Engineer: The target is a bacterial beta-ketoacyl synthase-like N-terminal domain-containing protein: MDGQFSLLGWSAFAAGLESPDDWLAWARQPTLPDGLATPALAEMPAMQRRRLEPLGRMALQVAWRCQPEAAPGLPMVFASRHGDVARTYEMLAGLARGEPLSPTHFGLSTHNAIAAQYSIARGLTDNYLAVSGGVESPEAAVTEALALLADGAPEVLVVLYDGPTPEPYAEYRDEPEAAWAWAWRIGAPCDDAPRLSLGPCAGAPAAAATPLPHGLDVLRFALAGEGTLVSPSGTRGWRRHA

The starting design is a 66-residue minibinder: MRRRRYEFRYPGFYERFLNRLLPAFLRKNPLTERQRRQVIRLIRLIIFFNIYPEYAPYYPEALRGF

Predicted structure:
């Protein structure tokens, strides 16, 4: 049925939006973030963070802020519609130009590279998942996180991130696009934190006043939503419980 | 204590990439037969290392000959 959880902590980043107050104001009057910004990620050693592309830096920054102290036994779920797909296309284009491949470039282009970099940088040995549910990556990620809670994890770190489809392939964009990331720390329902649920739903997704990537609409809903947010397929629903 | 479990759940990414974006790439970029084989091999390696990230130290060997 519905899987309930409490949102124990969160962090988000997009161009022009970084502090919790930025995001709370944004949730009341949502806009589509424009452009690409690189967060400081000062928590990570400089040599390591210089290897990250901006999307990876965004994902790691929100993960680090959401989990300031590494804790053993806390699993992680990283999810993205298509990962850092721009890196993959750059590598393919280089082959088409007859350029050699580098092992470093290859290692940064896989869907799971961002999660792996976080795990390495924090010295973590706990379970982690890399997930892609397309436009329903938030639902897929939280479904996996709820299963981990049911198996006895005390909390789960959930990181969602995404970036635009490269411009030569704009015709294949399946939602509004921006570069963004958020992280949630979730646990069993409790009175001390916001309660949400994700479960089966039959309905039509409501037309949004401002078109957003679905992952940002899920964040908006968690911060300021009312009623039910129906997933793009119409088969899942998010609810807030005061 | 030393238990580590990795898992990659990818149907959305790889279905979108393999079924839409990669065929469009191949149509938009004239490739020699050698380059076409390189692209296909690279995609197989990306998939392999997404499924088995514990083998990441071996990807320089896997990339020999590109």
């Amino acid at each position: 049925m519905d899987g309930q959880f409490s949102l124990l902590g969160w962090s988000a980043f997009a161009a022009g939006l970084e502090s919790p107050d930025d995001w709370l104001a944004w949730a009341r009057q949502p806009t589509l973030p424009d452009g690409l910004a690189t967060p400081a990620l000062a928590e990570m050693p400089a040599m390591q963070r210089r290897r990250l592309e901006p999307l990876g830096r965004m994902a790691l920054q929100v993960a680090w802020r959401c989990q300031p102290e590494a804790a053993p036994g806390l699993p992680m779920v990283f999810a993205s519609r298509h990962g850092d797909v721009a890196r993959t296309y750059e590598m393919l284009a280089g082959l088409a130009r007859g350029e050699p491949l580098s092992p470093t470039h290859f290692g940064l282009s896989t869907h799971n590279a961002i999660a792996a970099q976080y795990s390495i940088a924090r010295g973590l040995t706990d379970n982690y998942l890399a997930v892609s549910g397309g436009v329903e990556s938030p639902e897929a990620a939280v479904t996996e996180a709820l299963a981990l809670l049911a198996d006895g994890a005390p909390e789960v770190l959930v990181v969602l991130y995404d970036g635009p489809t490269p411009e030569p392939y704009a015709e294949y964009r399946d939602e509004p696009e921006a570069a963004w990331a958020w992280a949630w720390r979730i646990g069993a329902p409790c009175d001390d934190a916001p309660r949400l649920s994700l479960g089966p739903c039959a309905g039509a997704p409501a037309a949004a006043a401002t078109p957003l990537p679905h992952g940002l609409d899920v964040l908006r809903f968690a911060l300021a939503g009312e009623g039910t947010l129906v997933s793009p397929s119409g088969t899942r629903g998010w609810r807030r419980h005061a | 204590m030393r238990r580590r479990r990795y898992e990659f759940r990818y149907p959305g990414f790889y279905e979108r990439f393999l079924n839409r974006l990669l065929p469009a790439f191949l149509r938009k970029n004239p490739l020699t037969e050698r380059q076409r084989r390189q692209v296909i091999r690279l995609i197989r390696l990306i998939i392999f290392f997404n499924i088995y990230p514990e083998y990441a130290p071996y990807y320089p060997e896997a990339l020999r000959g590109f």

How does it sit?

Analyst: Its strand pairs with the target's backbone at Y128, A130 and S132. Its first helix lies against target Y89, Y169 and Y172, while its other helices and tail cover a hydrophobic patch around target L92, L95 and F106. These structures and all effects on binding are computed estimates, not measurements.

Engineer: Give me a call on the first step, F25I+I46M: keep, cut, or indifferent?

Analyst: Cut; predicted binding worsens. In the starting helices, binder F25 rests against target Y89, L92, A93 and Y169, and binder I46 against target F106. The variant cannot be placed reliably, so its contacts are unknown, and neither mutation can be singled out.

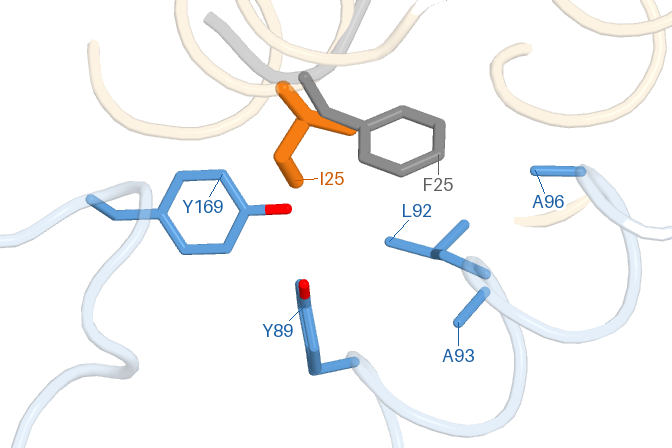
F25I near target Y89, L92 and Y169, with the old side chain gray, the new one orange and target residues blue. These views use one predicted model apiece and draw its polar contacts as dashes; the discussion ignores those that don't recur across predictions.

Engineer: Is R5S an improvement or a regression against the incumbent?

Analyst: Neither; it is predicted to perform on par, so the incumbent stays. In the binder's opening loop, R5 hydrogen-bonds through its backbone to target N127 and Y128. Serine holds no lasting contact, suggesting those bonds are dispensable here.

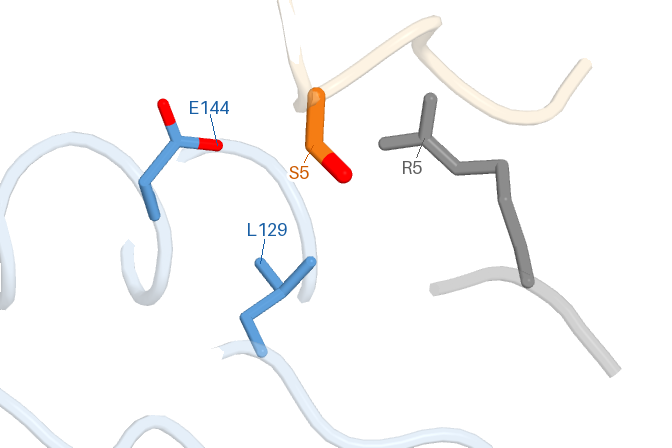
R5S, with the old binder laid onto the new pose, beside target L129 and E144.

Engineer: Is V39A worse at binding than the incumbent?

Analyst: No, it is predicted to be far better, and becomes the incumbent. The second-helix valine presses on target L92 and L95, which alanine only grazes. Elsewhere, binder F8 gains target V131 and S132, while binder F13 loses target H82 and H111. The smaller side chain may let the whole binder settle more favorably.

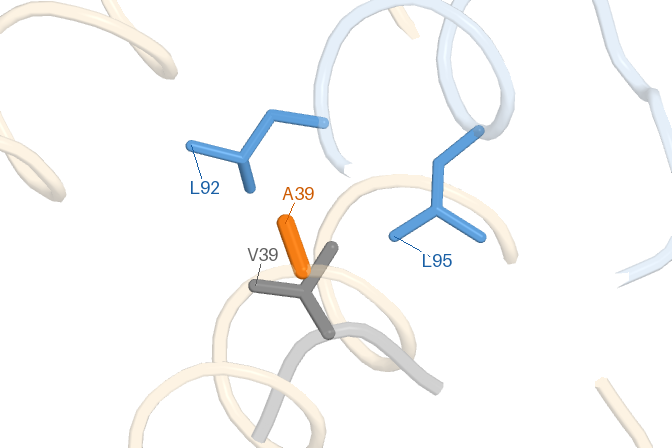
V39A beside target L92 and L95.

Engineer: What does Y6F+Q35F do to binding?

Analyst: The predicted effect is strongly negative. Both phenylalanines keep their neighbors, but strand residue Y6 gives up its hydrogen bond to target N112, and second-helix Q35 its bonds to the backbone of target L95 and A96. Packing probably cannot replace that polar anchoring, though each mutation's share is unknown.

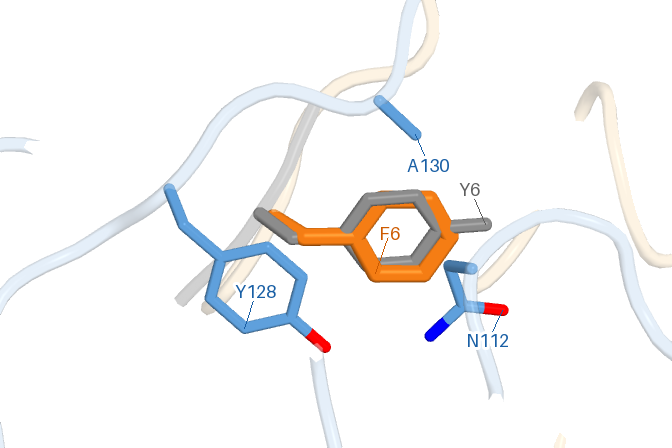
Y6F beside target N112, Y128 and A130.

Engineer: Would L31P strengthen the grip?

Analyst: No, the modelled grip weakens sharply. Leucine in this binder loop touches target A96, and proline loses that contact. Proline also restricts the backbone, which might disturb the turn between the helices.

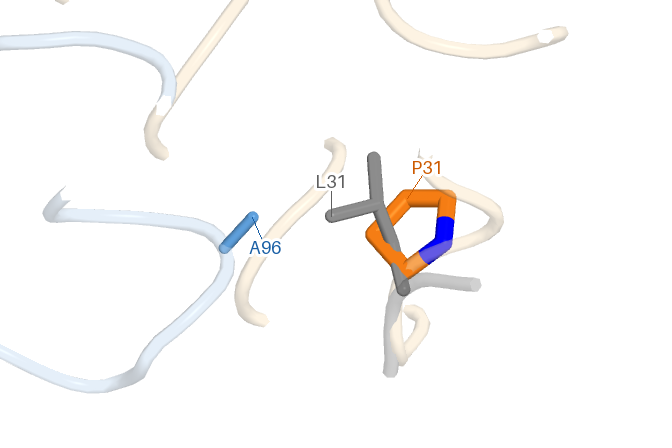
L31P beside target A96.

Engineer: True or false: L63D would outperform the incumbent.

Analyst: False, it is expected to fall far short. The third-helix leucine sits on target P103 and F106, whereas aspartate finds no stable partner. Binder Y59 also loses target F106. A charge probably suits this nonpolar patch poorly, since burying it means shedding water.

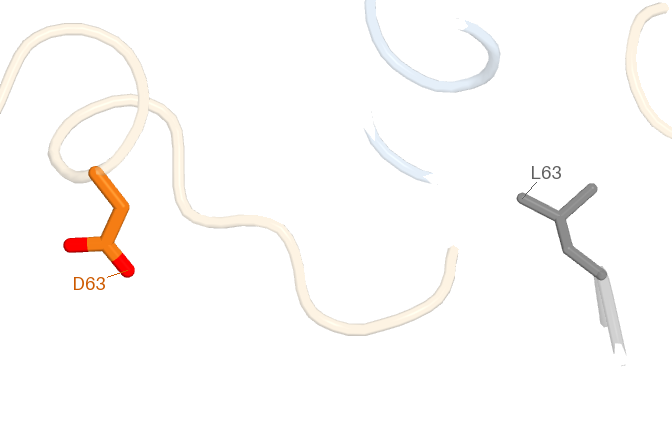
L63D, with the old binder laid onto the new pose and no target residue close enough to draw.

Engineer: Keep or cut F8W+L21W?

Analyst: Cut; predicted binding is much worse. Strand residue F8 fits against target H111 and A130 through S132, and tryptophan loses all of that. In the first helix, W21 trades target L92 for H82, V85 and Y172. The pose shifts, suggesting that at least one larger ring does not fit the original arrangement.

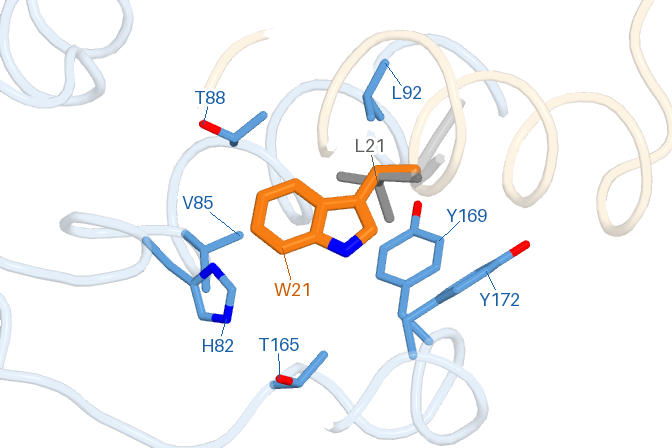
L21W among target H82, V85, L92, Y169 and Y172.

Engineer: Is F66W an improvement or a regression?

Analyst: A predicted regression. The binder's last residue spans target L95 and L101 as phenylalanine, but reaches only L101 as tryptophan. Shape seems to matter more than extra hydrophobic area.

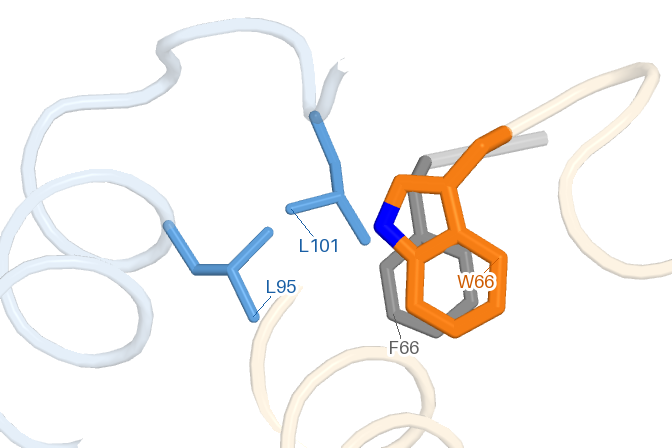
F66W beside target L95 and L101.

Engineer: Does E7Y+N50K bind worse than the incumbent?

Analyst: Yes, far worse in the prediction. Tyrosine preserves the strand's backbone bonds to target Y128 and A130. Second-helix N50 touches target T110 and bonds to the backbone of target H111, while lysine does neither. That loss is a plausible cause, but this step does not isolate it.

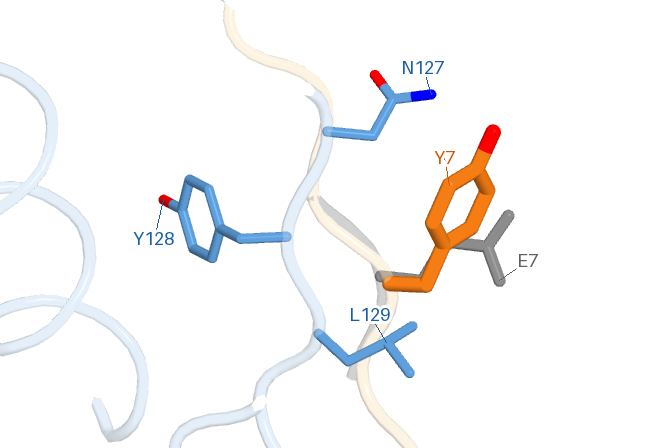
E7Y beside target N127, Y128 and L129.

Engineer: What is the effect of R5H+A24K?

Analyst: Negative, as modelled. Histidine keeps the backbone pairing with target Y128. The first-helix lysine adds a salt bridge to target E171, but binder R27 loses its own bridge there, and binder L21 leaves target L92. The new charge pair may merely displace an existing one.

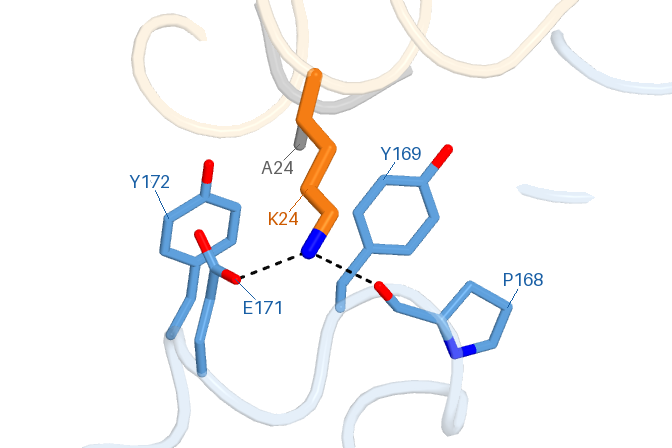
A24K near target Y169, E171 and Y172.

Engineer: Would F25W+F66K tighten the hold?

Analyst: No, it is predicted to loosen greatly. In the incumbent, F25 covers target L92 and A96, and binder F66 covers target L95 and L101. The variant has no trustworthy pose, so excess bulk and a charge beside leucines are only possible explanations.

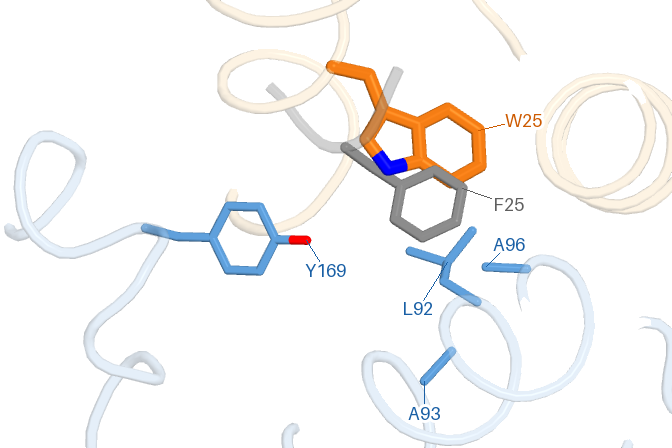
F25W, with the variant laid onto the earlier pose, near target L92, A93, A96 and Y169.

Engineer: True or false: N50S+Y59I would beat the incumbent.

Analyst: True, it is predicted to bind better, and both mutations carry forward. Serine retains asparagine's bond to the backbone of target H111, which lysine lacks, so a short polar group seems suitable. In the third helix, isoleucine contacts target P103 and F106, where tyrosine meets F106 and G107. Either mutation could supply the gain. Binder Y6 loses its bond to target N112, so that bond appears nonessential.

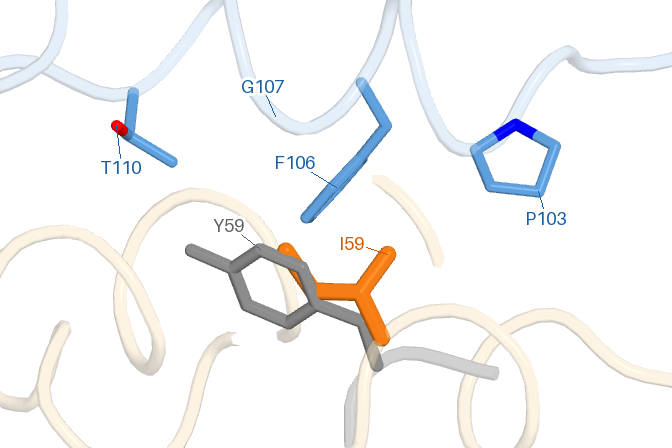
Y59I beside target P103, F106 and G107.

Engineer: Your call on E7Y+R20E?

Analyst: Cut; computed binding worsens. Binder position 20 still touches target Y172 despite the charge reversal. Tyrosine gains target L129 but drops the backbone pairing with target Y128, and binder F8 loses target A130 and V131. A less well seated strand may be responsible, though E7Y never appears alone.

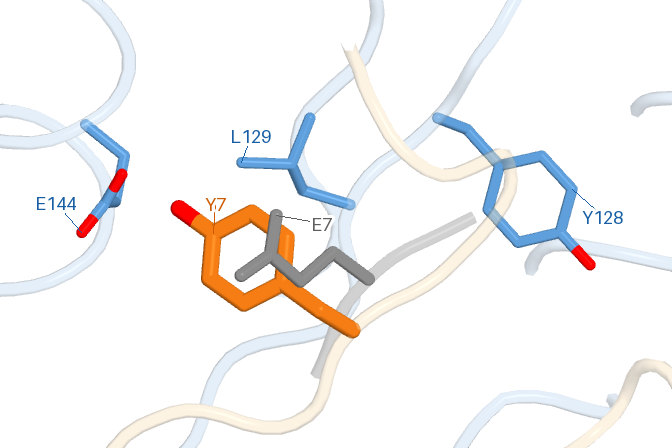
E7Y beside target Y128, L129 and E144.

Engineer: Is P23R+K28E an improvement or a regression?

Analyst: A predicted improvement, and the new incumbent. Arginine only brushes target Y172, where proline has no regular contact. Glutamate stays against target P168 but lacks lysine's hydrogen bond to it. Those contacts hardly explain the gain. The first helix may sit better overall, as binder F17 and R20 gain target Y169, and binder L21 gains target Y89.

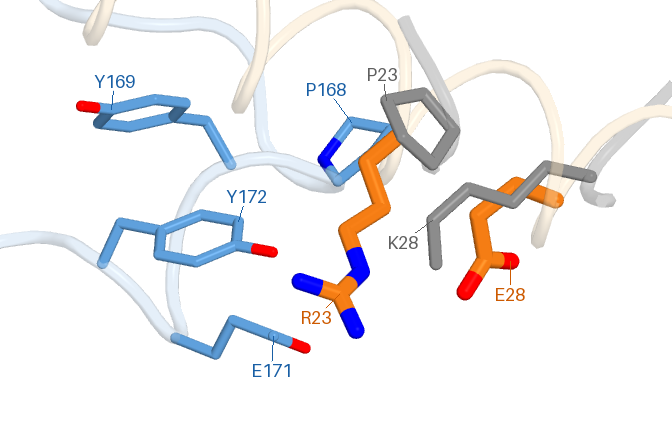
P23R+K28E near target P168, Y169, E171 and Y172.

Engineer: Is R9L worse than the incumbent?

Analyst: No, predicted binding is comparable, and arginine stays. Leucine loses the salt bridge to target E144 but keeps the packing and the backbone bonds to target A130 and S132. Those probably matter more than charge at this strand position.

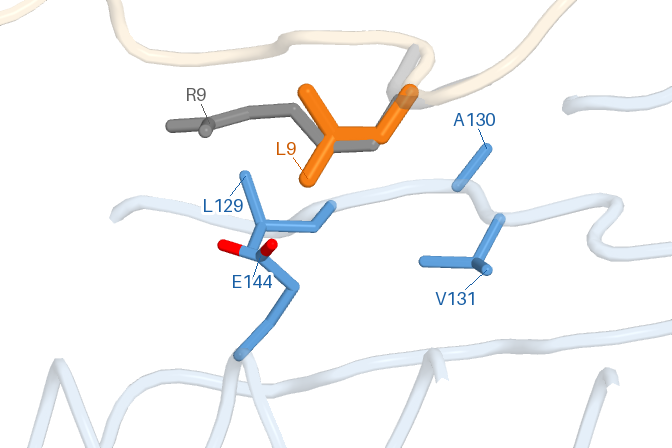
R9L beside target A130, V131 and E144.

Engineer: Which design comes out best overall?

Analyst: The one carrying P23R+K28E+V39A+N50S+Y59I, with a confidently modelled interface and far better predicted binding than the start: MRRRRYEFRYPGFYERFLNRLLRAFLRENPLTERQRRQAIRLIRLIIFFSIYPEYAPYIPEALRGF

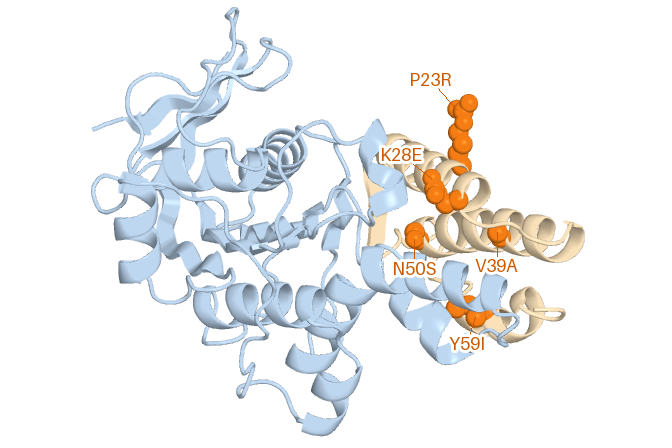
The final complex, with the target pale blue, the binder pale orange and side chains that differ from the start as orange spheres.

Engineer: What does this target want from a binder?

Analyst: The predictions favor a strand paired with target Y128, A130 and S132, with phenylalanine at binder position 8. They favor well-fitted hydrophobic side chains at binder L21, F25, L31, I59, L63 and F66, covering the surface from target Y89 to F106. Alanine at binder position 39 is the one gain isolated to a single mutation. Binder Q35 and S50 supply polar groups that reach the target's backbone, and binder R23 and E28 are favored as a pair. Binder positions 5 and 9 look more tolerant.

The predictions disfavor proline at binder position 31, aspartate at 63 and tryptophan at 66. Less certainly, because those mutations come in pairs, they also argue against tryptophan at 8, 21 or 25, and against giving up the hydrogen bonds at 35 or 50.